Side-chain choices in a minibinder against a HicA family toxin

Target, a type II toxin-antitoxin system HicA family toxin from Gelria sp. Kuro-4: MPPRFRDLKRYLETHGWVLVRNTDHFYYQKVLADGTVLRTRVSHALHKEIPPGQWQAILKYQLKVTEAEFWHGPAVD

Starting design, an 82-residue minibinder: SNEVFQDAFELFERRYEGLPDEQKLEEAEEILQEIVRRMRRRARERDLDEEEVQEMISFFSDFFEDQLEDVKERLRRRRRSQ

A model of the two together, with the target as the first chain:
């Protein structure tokens, strides 16, 4: 089952990402220990499923985690 | 569909990712326009509605601008260290 934008938003908020802008989308950033800044955005249509191609790009290029890590990785709370 | 993003990221990897940073900066606009044209062409072939297409292009364009900002920051750091 593909995740919804709500699932992505919850992940970001429990894994050290910070909401930095809320305009046409929710925009999040995470600053890694080496100073690298990761960036992603979440549609306001939180109930909608993330299109599969977009989801794969989010994982690979923005979150830089595997799908397994997304669902089962340790939370930062 | 998935093929629209597949085309976009394939071109990104082929045309952009391997370039030296100065060349990435110089060629960025042309490369992005080429990728967006390819995305629109694939979207027409798959008969996607306009709202879906606009969201896909918006996502990719924002991603690309973030990548370009990283290049600009690396170049700024290099100049300061000289």
């Amino acid at each position: 089952m593909p995740p919804r934008f709500r699932d992505l938003k919850r992940y970001l908020e429990t894994h050290g990402w910070v909401l930095v802008r809320n305009t046409d989308h929710f925009y999040y950033q995470k600053v890694l220990a080496d100073g690298t800044v990761l960036r992603t955005r979440v549609s306001h249509a939180l109930h909608k499923e993330i299109p599969p191609g977009q989801w794969q790009a989010i994982l690979k290029y923005q979150l830089k985690v595997t799908e397994a890590e997304f669902w089962h990785g340790p939370a930062v709370d | 569909s998935n093929e629209v993003f597949q085309d976009a990221f394939e071109l990104f990897e082929r045309r952009y990712e391997g370039l030296p940073d100065e060349q990435k900066l110089e060629e960025a606009e042309e490369i992005l326009q080429e990728i967006v044209r390819r995305m629109r062409r694939r979207a027409r072939e798959r008969d996607l509605d306009e709202e879906e297409v606009q969201e896909m292009i918006s996502f990719f364009s924002d991603f690309f601008e973030d990548q370009l900002e990283d290049v600009k920051e690396r170049l700024r750091r290099r100049r300061r260290s000289q």

The target site combines a helical patch, including Gly53, Gln54, Ala57, Ile58, Lys60, Tyr61 and Gln62, with strands bearing Tyr27, Val37, Arg39 and Arg41. Loops add His25, Pro51 and Lys64. The binder's first helix lies against the helical patch, while its third spans both patch and strands. All structures and binding outcomes here are computed, and none has been checked by experiment.

Each candidate is made from the running best, initially the starting design, and compared with it. Substitutions always belong to the binder.

Candidate 1. The binder's Asp62, in helix 3, only grazes target Tyr27 and Arg41. What does p.Asp62Ile do? Prediction: It is predicted to impair binding greatly and is dropped. Isoleucine keeps just a faint contact with Arg41. An acid near that positive charge probably matters more than its light contact suggests.

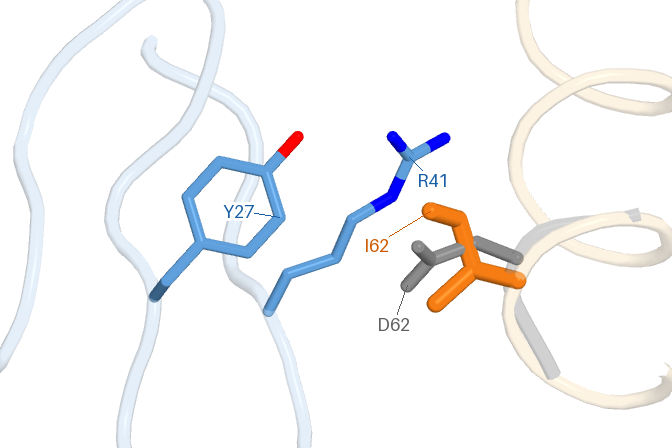
Binder p.Asp62Ile near target Tyr27 and Arg41, with the old side chain gray, the new one orange and target residues blue. In every panel, a dashed line is a polar contact in that particular model; the text counts only contacts that most of the models share.

Candidate 2. Binder Asp66 rests against target Arg39. How does p.Asp66Met fare? Prediction: The design is expected to bind more weakly, so Asp66 stays. Methionine reaches target Tyr27, Arg39 and Thr40, and binder Phe59 and Asp62 gain contacts, but binder Glu55 loses its hydrogen bond to target His25. The wider contact may not repay the loss of that bond and a favorable charge.

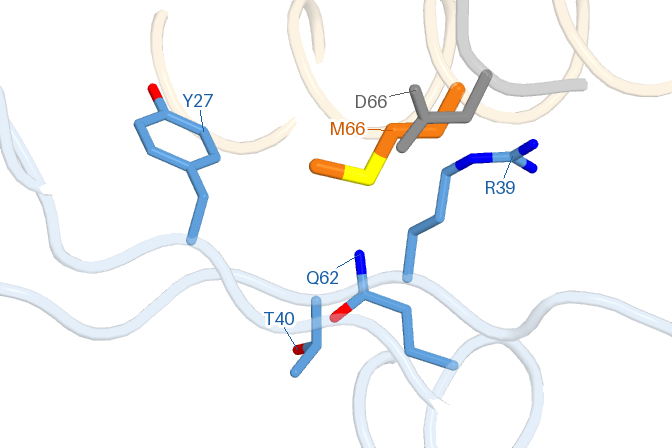
Binder p.Asp66Met with target Tyr27, Arg39, Thr40 and Gln62.

Candidate 3. Binder Phe9 lies against target Ala57 and Tyr61, and binder Phe59 against target Gln54, Ala57, Ile58 and Gln62. What follows from p.Phe9Tyr with p.Phe59Ile? Prediction: A large predicted loss rules out the pair. The binder cannot be placed reliably, so new contacts are unknown. Either the added hydroxyl or the missing ring could disturb the nonpolar center of the interface.

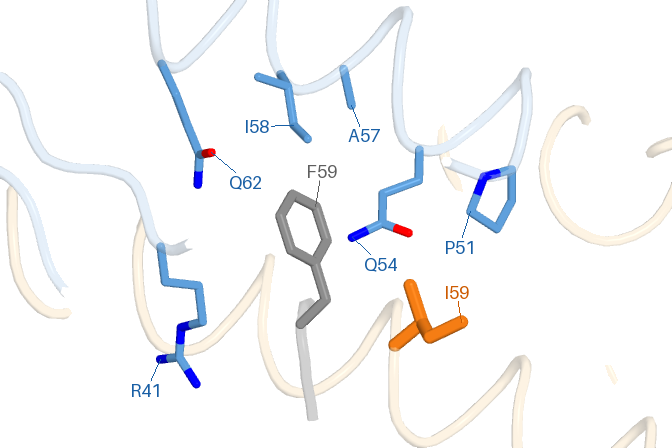
Binder p.Phe59Ile with target Gln54, Ala57, Ile58 and Gln62.

Candidate 4. Binder Asn2 hydrogen-bonds to the backbone of target Gly53, and binder Ser58 to target Arg41. What is the effect of p.Asn2Asp with p.Ser58Asp? Prediction: The pair is predicted to weaken binding and is set aside. Asp2 keeps the backbone bond, whereas Asp58 merely brushes Arg41. The lost serine bond is a plausible cause, though the substitutions are not separated.

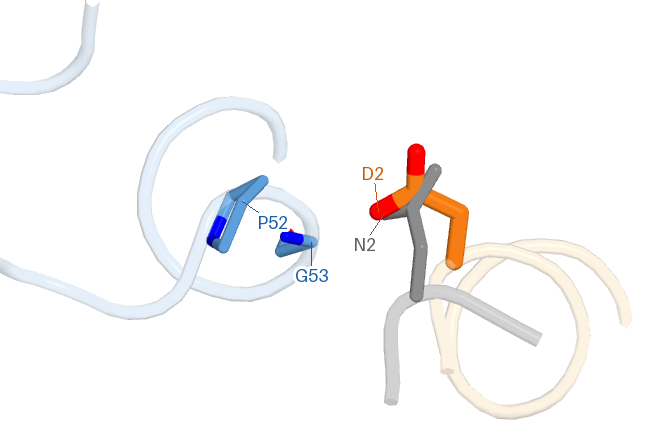
Binder p.Asn2Asp with target Pro52 and Gly53.

Candidate 5. Binder Glu13 forms a salt bridge with target Lys60 and a hydrogen bond with Tyr61, while binder Phe59 sits on the helical patch. How do p.Glu13Ile and p.Phe59Tyr perform? Prediction: Together they are predicted to be deleterious, and neither is kept. Ile13 scarcely meets Lys60 or Tyr61. Tyr59 hydrogen-bonds to target Gln62 and reaches Arg41 but leaves Ala57. Either a poorly suited isoleucine or a shifted ring might be responsible.

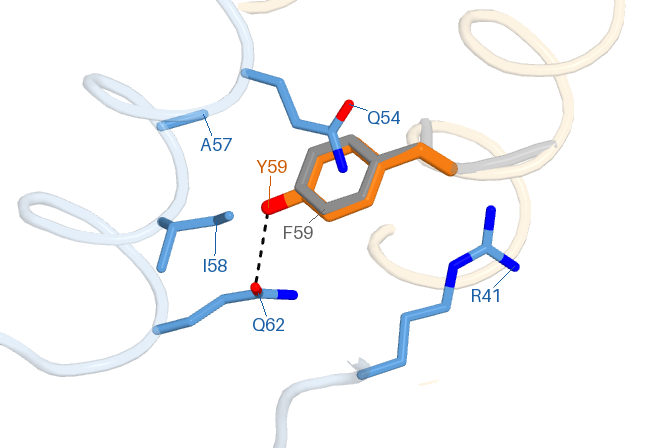
Binder p.Phe59Tyr with target Arg41, Gln54, Ala57, Ile58 and Gln62.

Candidate 6. Binder Met56, in helix 3, has no lasting target contact. What happens with p.Met56His? Prediction: Binding is predicted to weaken, leaving the running best unchanged. Histidine meets target Pro51, but binder Asn2 loses its bond to the Gly53 backbone. In this setting the new contact may come at the expense of helix 1's position.

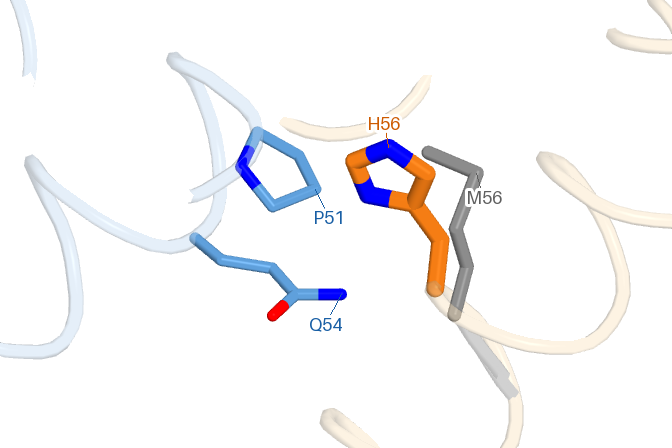
Binder p.Met56His with target Pro51 and Gln54.

Candidate 7. Binder Phe59 covers target Gln54, Ala57, Ile58 and Gln62, and binder Asp62 lightly touches target Tyr27 and Arg41. What about p.Phe59Leu with p.Asp62Glu? Prediction: This candidate is predicted to bind far more weakly and is discarded. No dependable arrangement of the complex emerges. As in candidate 3, an aliphatic residue replaces Phe59, suggesting that the ring matters, but a second substitution clouds both cases.

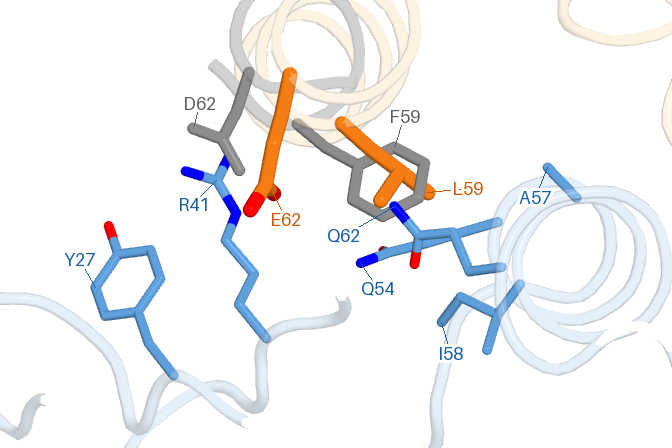
Binder p.Phe59Leu and p.Asp62Glu with target Tyr27, Arg41, Gln54, Ala57, Ile58 and Gln62.

Candidate 8. Binder Phe5 rests on target Gly53 and Gln54, and binder Glu13 bonds with target Lys60 and Tyr61. What results from p.Phe5Tyr with p.Glu13Ala? Prediction: The pair is predicted to be neutral and is not adopted. Tyr5 covers the same residues, while Ala13 has no steady partner. The Glu13 bonds seem dispensable, unless tyrosine compensates for them.

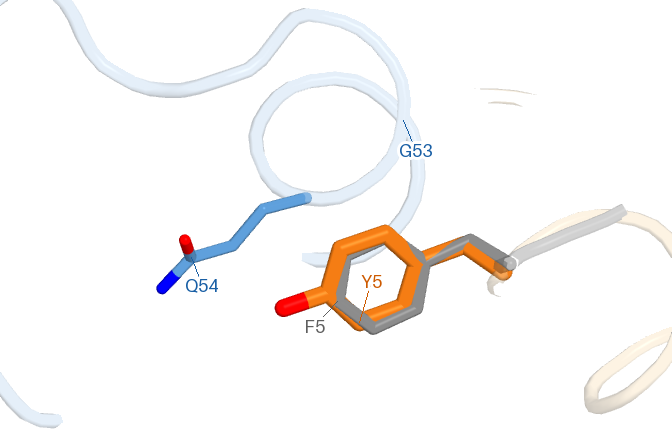
Binder p.Phe5Tyr with target Gly53 and Gln54.

Candidate 9. Binder Asp70 makes a salt bridge with target Arg39. What does p.Asp70Glu bring? Prediction: It is predicted to improve binding and enters the running best. Glutamate only skims target Val37 and Arg39, while binder Phe12 now meets target Tyr61. The local contacts do not explain the result; the longer side chain may let the binder settle differently.

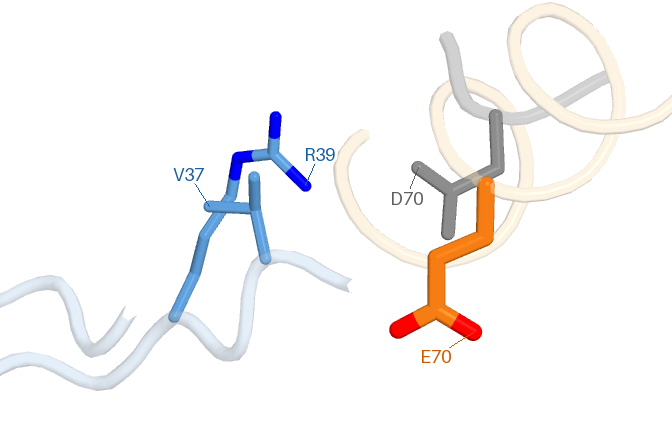
Binder p.Asp70Glu with target Val37 and Arg39.

Candidate 10. Binder Asn2 now touches target Pro52 and bonds to the Gly53 backbone, and binder Glu13 still engages target Lys60 and Tyr61. How do p.Asn2Leu and p.Glu13Ile fare? Prediction: They are predicted to impair binding severely and are dropped. Leu2 just grazes Gly53, Ile13 just grazes Tyr61, and binder Phe12 loses Tyr61, although binder Phe59 gains target Ala57. Removing polar bonds at both positions probably loosens helix 1.

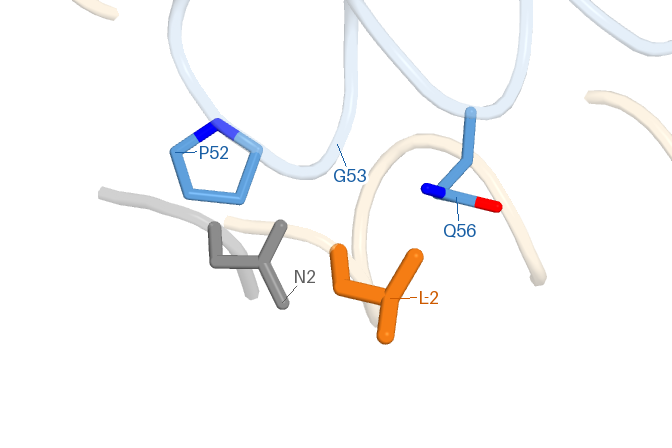
Binder p.Asn2Leu with target Pro52, Gly53 and Gln56.

Candidate 11. Binder Glu70 is in light contact with target Val37 and Arg39. What is the effect of p.Glu70Gln? Prediction: The result is a predicted loss, so glutamate remains. Glutamine finds no steady partner, and binder Asp62 loses a salt bridge with target Arg41. At the same length, an amide may hold this stretch less well than an acid does beside a basic surface.

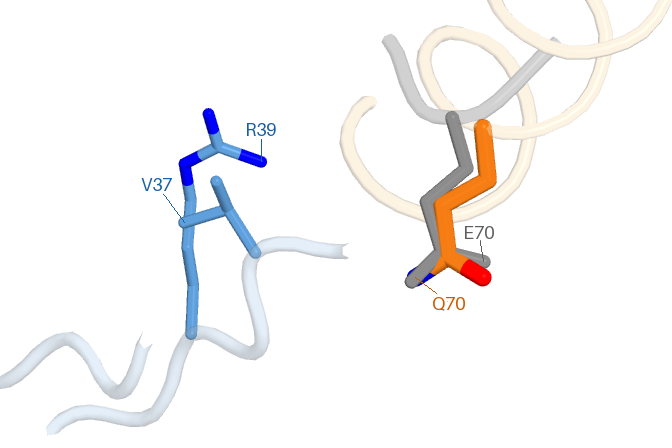
Binder p.Glu70Gln with target Val37 and Arg39.

Candidate 12. Binder Glu73, further along helix 3, forms a salt bridge with target Arg39. What follows from p.Glu73Met? Prediction: It is predicted to weaken binding and is not kept. Methionine makes no lasting target contact, so the charge pair is apparently lost with nothing in return.

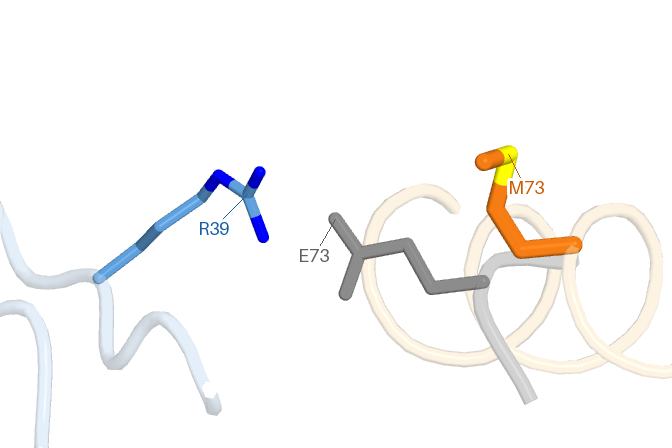
Binder p.Glu73Met with target Arg39.

Candidate 13. Neither binder Met56 nor binder Val71 steadily touches the target. How does p.Met56His with p.Val71Ala perform? Prediction: The design is predicted to bind more tightly and becomes the running best. His56 lies against target Pro51 and hydrogen-bonds to Gln54, while Ala71 stays out of contact. Binder Glu13 and Asp62 gain packing with target Tyr61 and Arg41 respectively, though binder Glu55 loses its bond to target His25. Histidine alone was unfavorable in candidate 6, so Ala71, the inherited Glu70 or both may change how it sits.

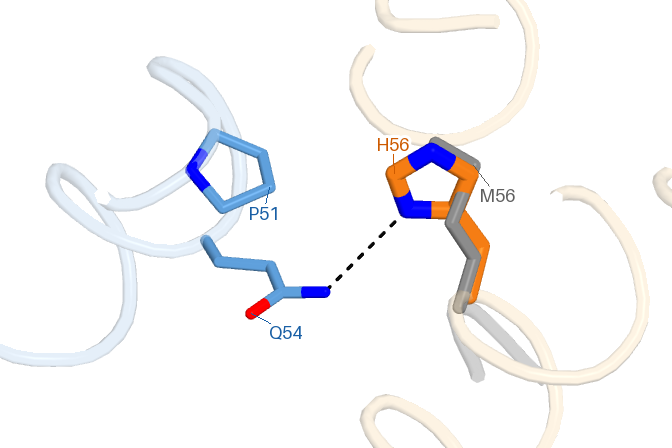
Binder p.Met56His with target Pro51 and Gln54.

Candidate 14. Binder Glu73 now touches target Val37 as well as pairing with Arg39. What does p.Glu73Ile do? Prediction: It is predicted to be strongly deleterious, and Glu73 stays. Isoleucine has no steady contact, and binder Asp62, Phe63 and Asp66 lose packing with target Arg41, Gln62 and Arg39 respectively. Taken with candidate 12, this suggests that the salt bridge helps anchor helix 3.

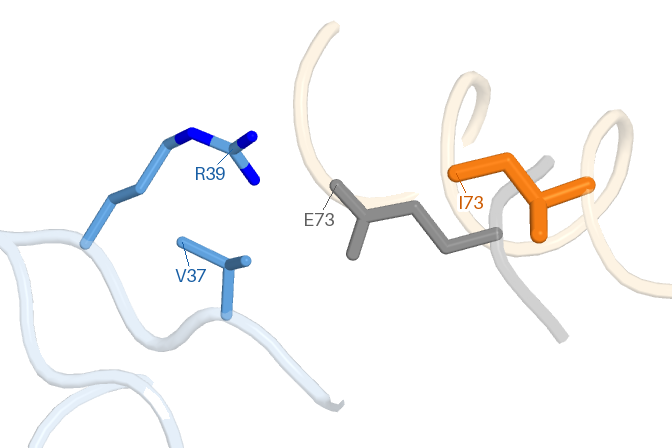
Binder p.Glu73Ile with target Val37 and Arg39.

Candidate 15. Binder His56 meets target Pro51 and hydrogen-bonds to Gln54. What happens with p.His56Tyr? Prediction: A large predicted loss leaves histidine in place. Tyrosine retains Pro51 but not the Gln54 bond. Binder Glu55 regains target His25, yet binder Glu13, Glu73 and Arg77 lose contacts with target Tyr61, Val37 and Thr36 respectively. The bigger ring may displace the binder along its length.

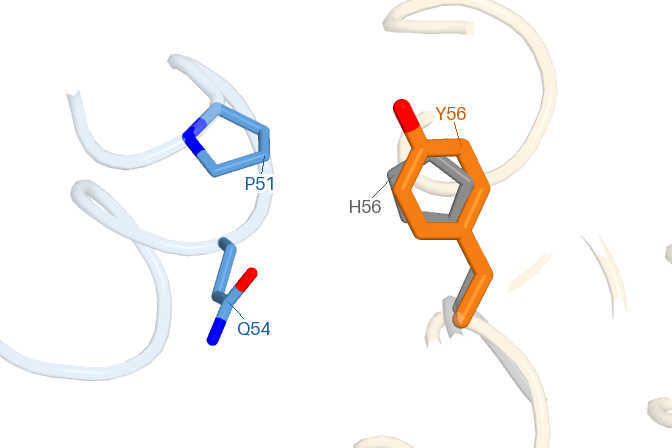
Binder p.His56Tyr with target Pro51 and Gln54.

Candidate 16. Binder Asn2 at this stage only rests on target Pro52, and binder Phe9 on target Ala57 and Tyr61. What results from p.Asn2Asp with p.Phe9Met? Prediction: The pair is predicted to strengthen binding, and both join the running best. Asp2 keeps Pro52 and restores the bond to the target Gly53 backbone, Met9 retains both partners, and binder His56 gains packing against target Gln54. A carboxylate suits a backbone amide near a helix's start, and flexible methionine may fit more easily, but the credit cannot be divided.

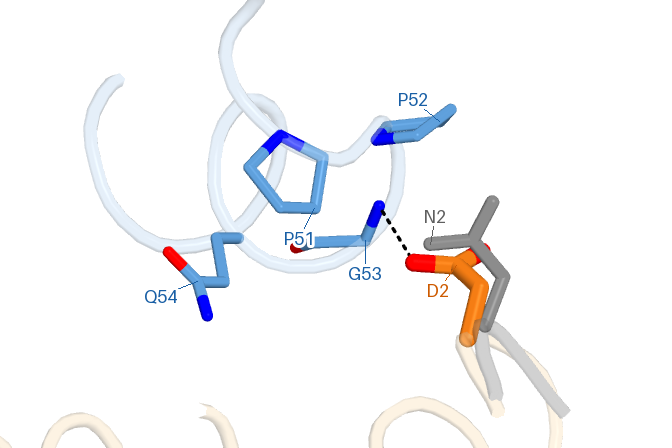
Binder p.Asn2Asp with target Pro51, Pro52, Gly53 and Gln54.

Candidate 17. Binder Leu25, in helix 2, has no steady target contact, and binder Asp66 lies against target Arg39. How do p.Leu25Ile and p.Asp66Phe fare? Prediction: Predicted binding is about the same, and neither is carried forward. Ile25 remains out of contact, while Phe66 spreads over target Tyr27, Arg39 and Thr40. Binder Glu17, Asp62 and Phe63 gain contacts, and binder Asp2 loses target Pro52. The ring's packing may roughly offset the missing charge, as methionine's apparently did not.

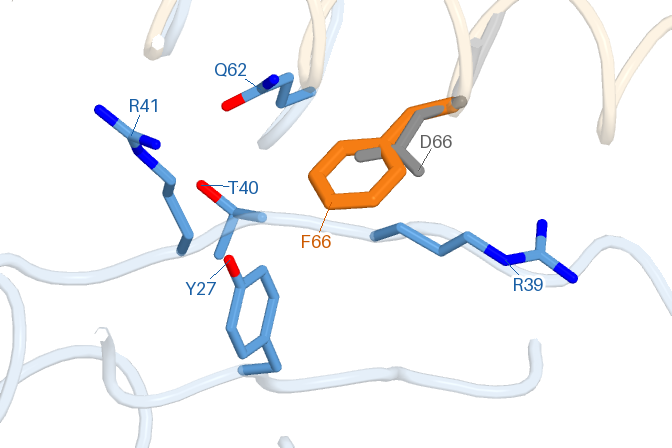
Binder p.Asp66Phe with target Tyr27, Arg39, Thr40, Arg41 and Gln62.

Candidate 18. Binder Glu70 now forms a salt bridge with target Lys64. What is the effect of p.Glu70Met? Prediction: The substitution is predicted to be neutral, so Glu70 is retained. Methionine brushes target Thr36, Val37, Leu38, Arg39 and Lys64. Diffuse nonpolar contact may stand in for the charge, something glutamine did not supply.

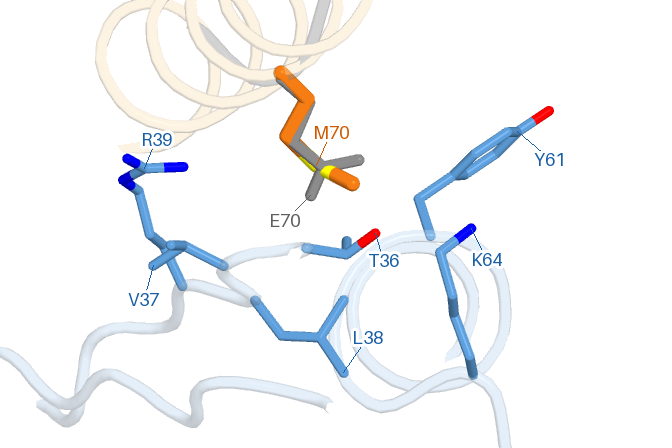
Binder p.Glu70Met with target Thr36, Val37, Leu38, Arg39 and Lys64.

Candidate 19. Binder Met9 sits against target Ala57 and Tyr61. What does p.Met9Ile bring? Prediction: There is no clear predicted gain or loss, and Met9 stays. Isoleucine keeps Ala57 but not Tyr61, suggesting that this position tolerates different nonpolar shapes.

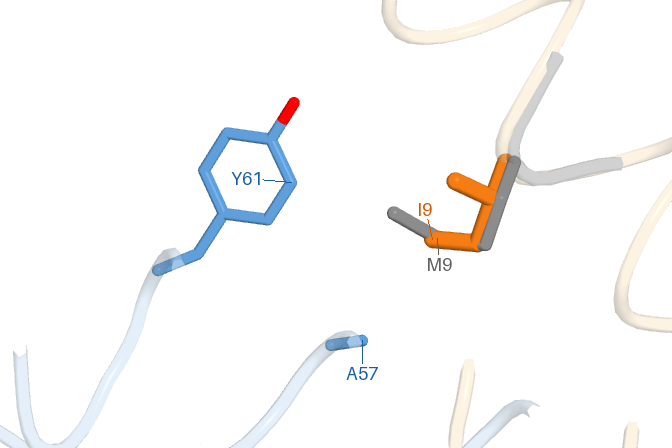
Binder p.Met9Ile with target Ala57 and Tyr61.

The overall best is candidate 16, which carries p.Asn2Asp, p.Phe9Met, p.Met56His, p.Asp70Glu and p.Val71Ala. It is predicted to bind far more tightly than the starting design, with a confidently modelled interface.

Final design: SDEVFQDAMELFERRYEGLPDEQKLEEAEEILQEIVRRMRRRARERDLDEEEVQEHISFFSDFFEDQLEEAKERLRRRRRSQ

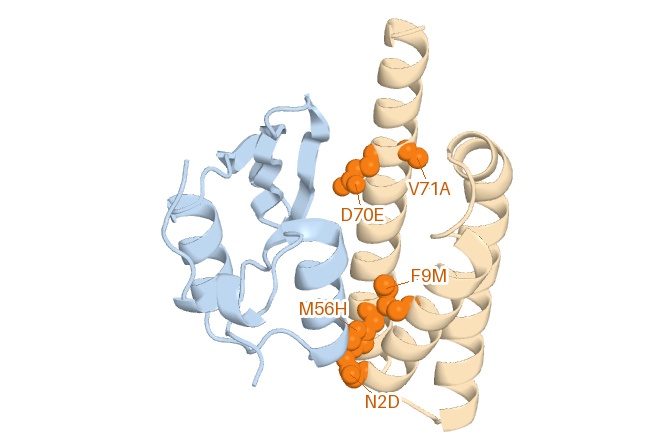
The final complex, with the target pale blue, the binder pale orange and side chains that differ from the start as orange spheres.

Against the target's helical patch, the predictions favor a nonpolar center: binder Phe59 on target Gln54 and Ile58, binder Phe12 and Phe63 by target Tyr61, an aromatic ring at binder position 5, and methionine or isoleucine at 9. At its edge they favor a small hydrogen-bond acceptor at binder position 2, facing the target Gly53 backbone. Histidine at 56 suits target Pro51 and Gln54, but is favored only in designs that also have Glu70 and Ala71.

Against the strands, the predictions favor acids along helix 3, above all binder Asp62 beside target Arg41 and binder Glu73 beside target Arg39, with binder Glu55 and Ser58 also bonding to Arg41. Position 70 does best with glutamate or methionine, and 66 with aspartate or possibly phenylalanine.

The predictions argue against isoleucine at binder position 62, nonpolar residues at 73, tyrosine at 56, methionine at 66 and glutamine at 70. Replacing Phe59, or introducing Leu2, Ile13 or Asp58, also looks unfavorable, though that evidence comes only from paired substitutions.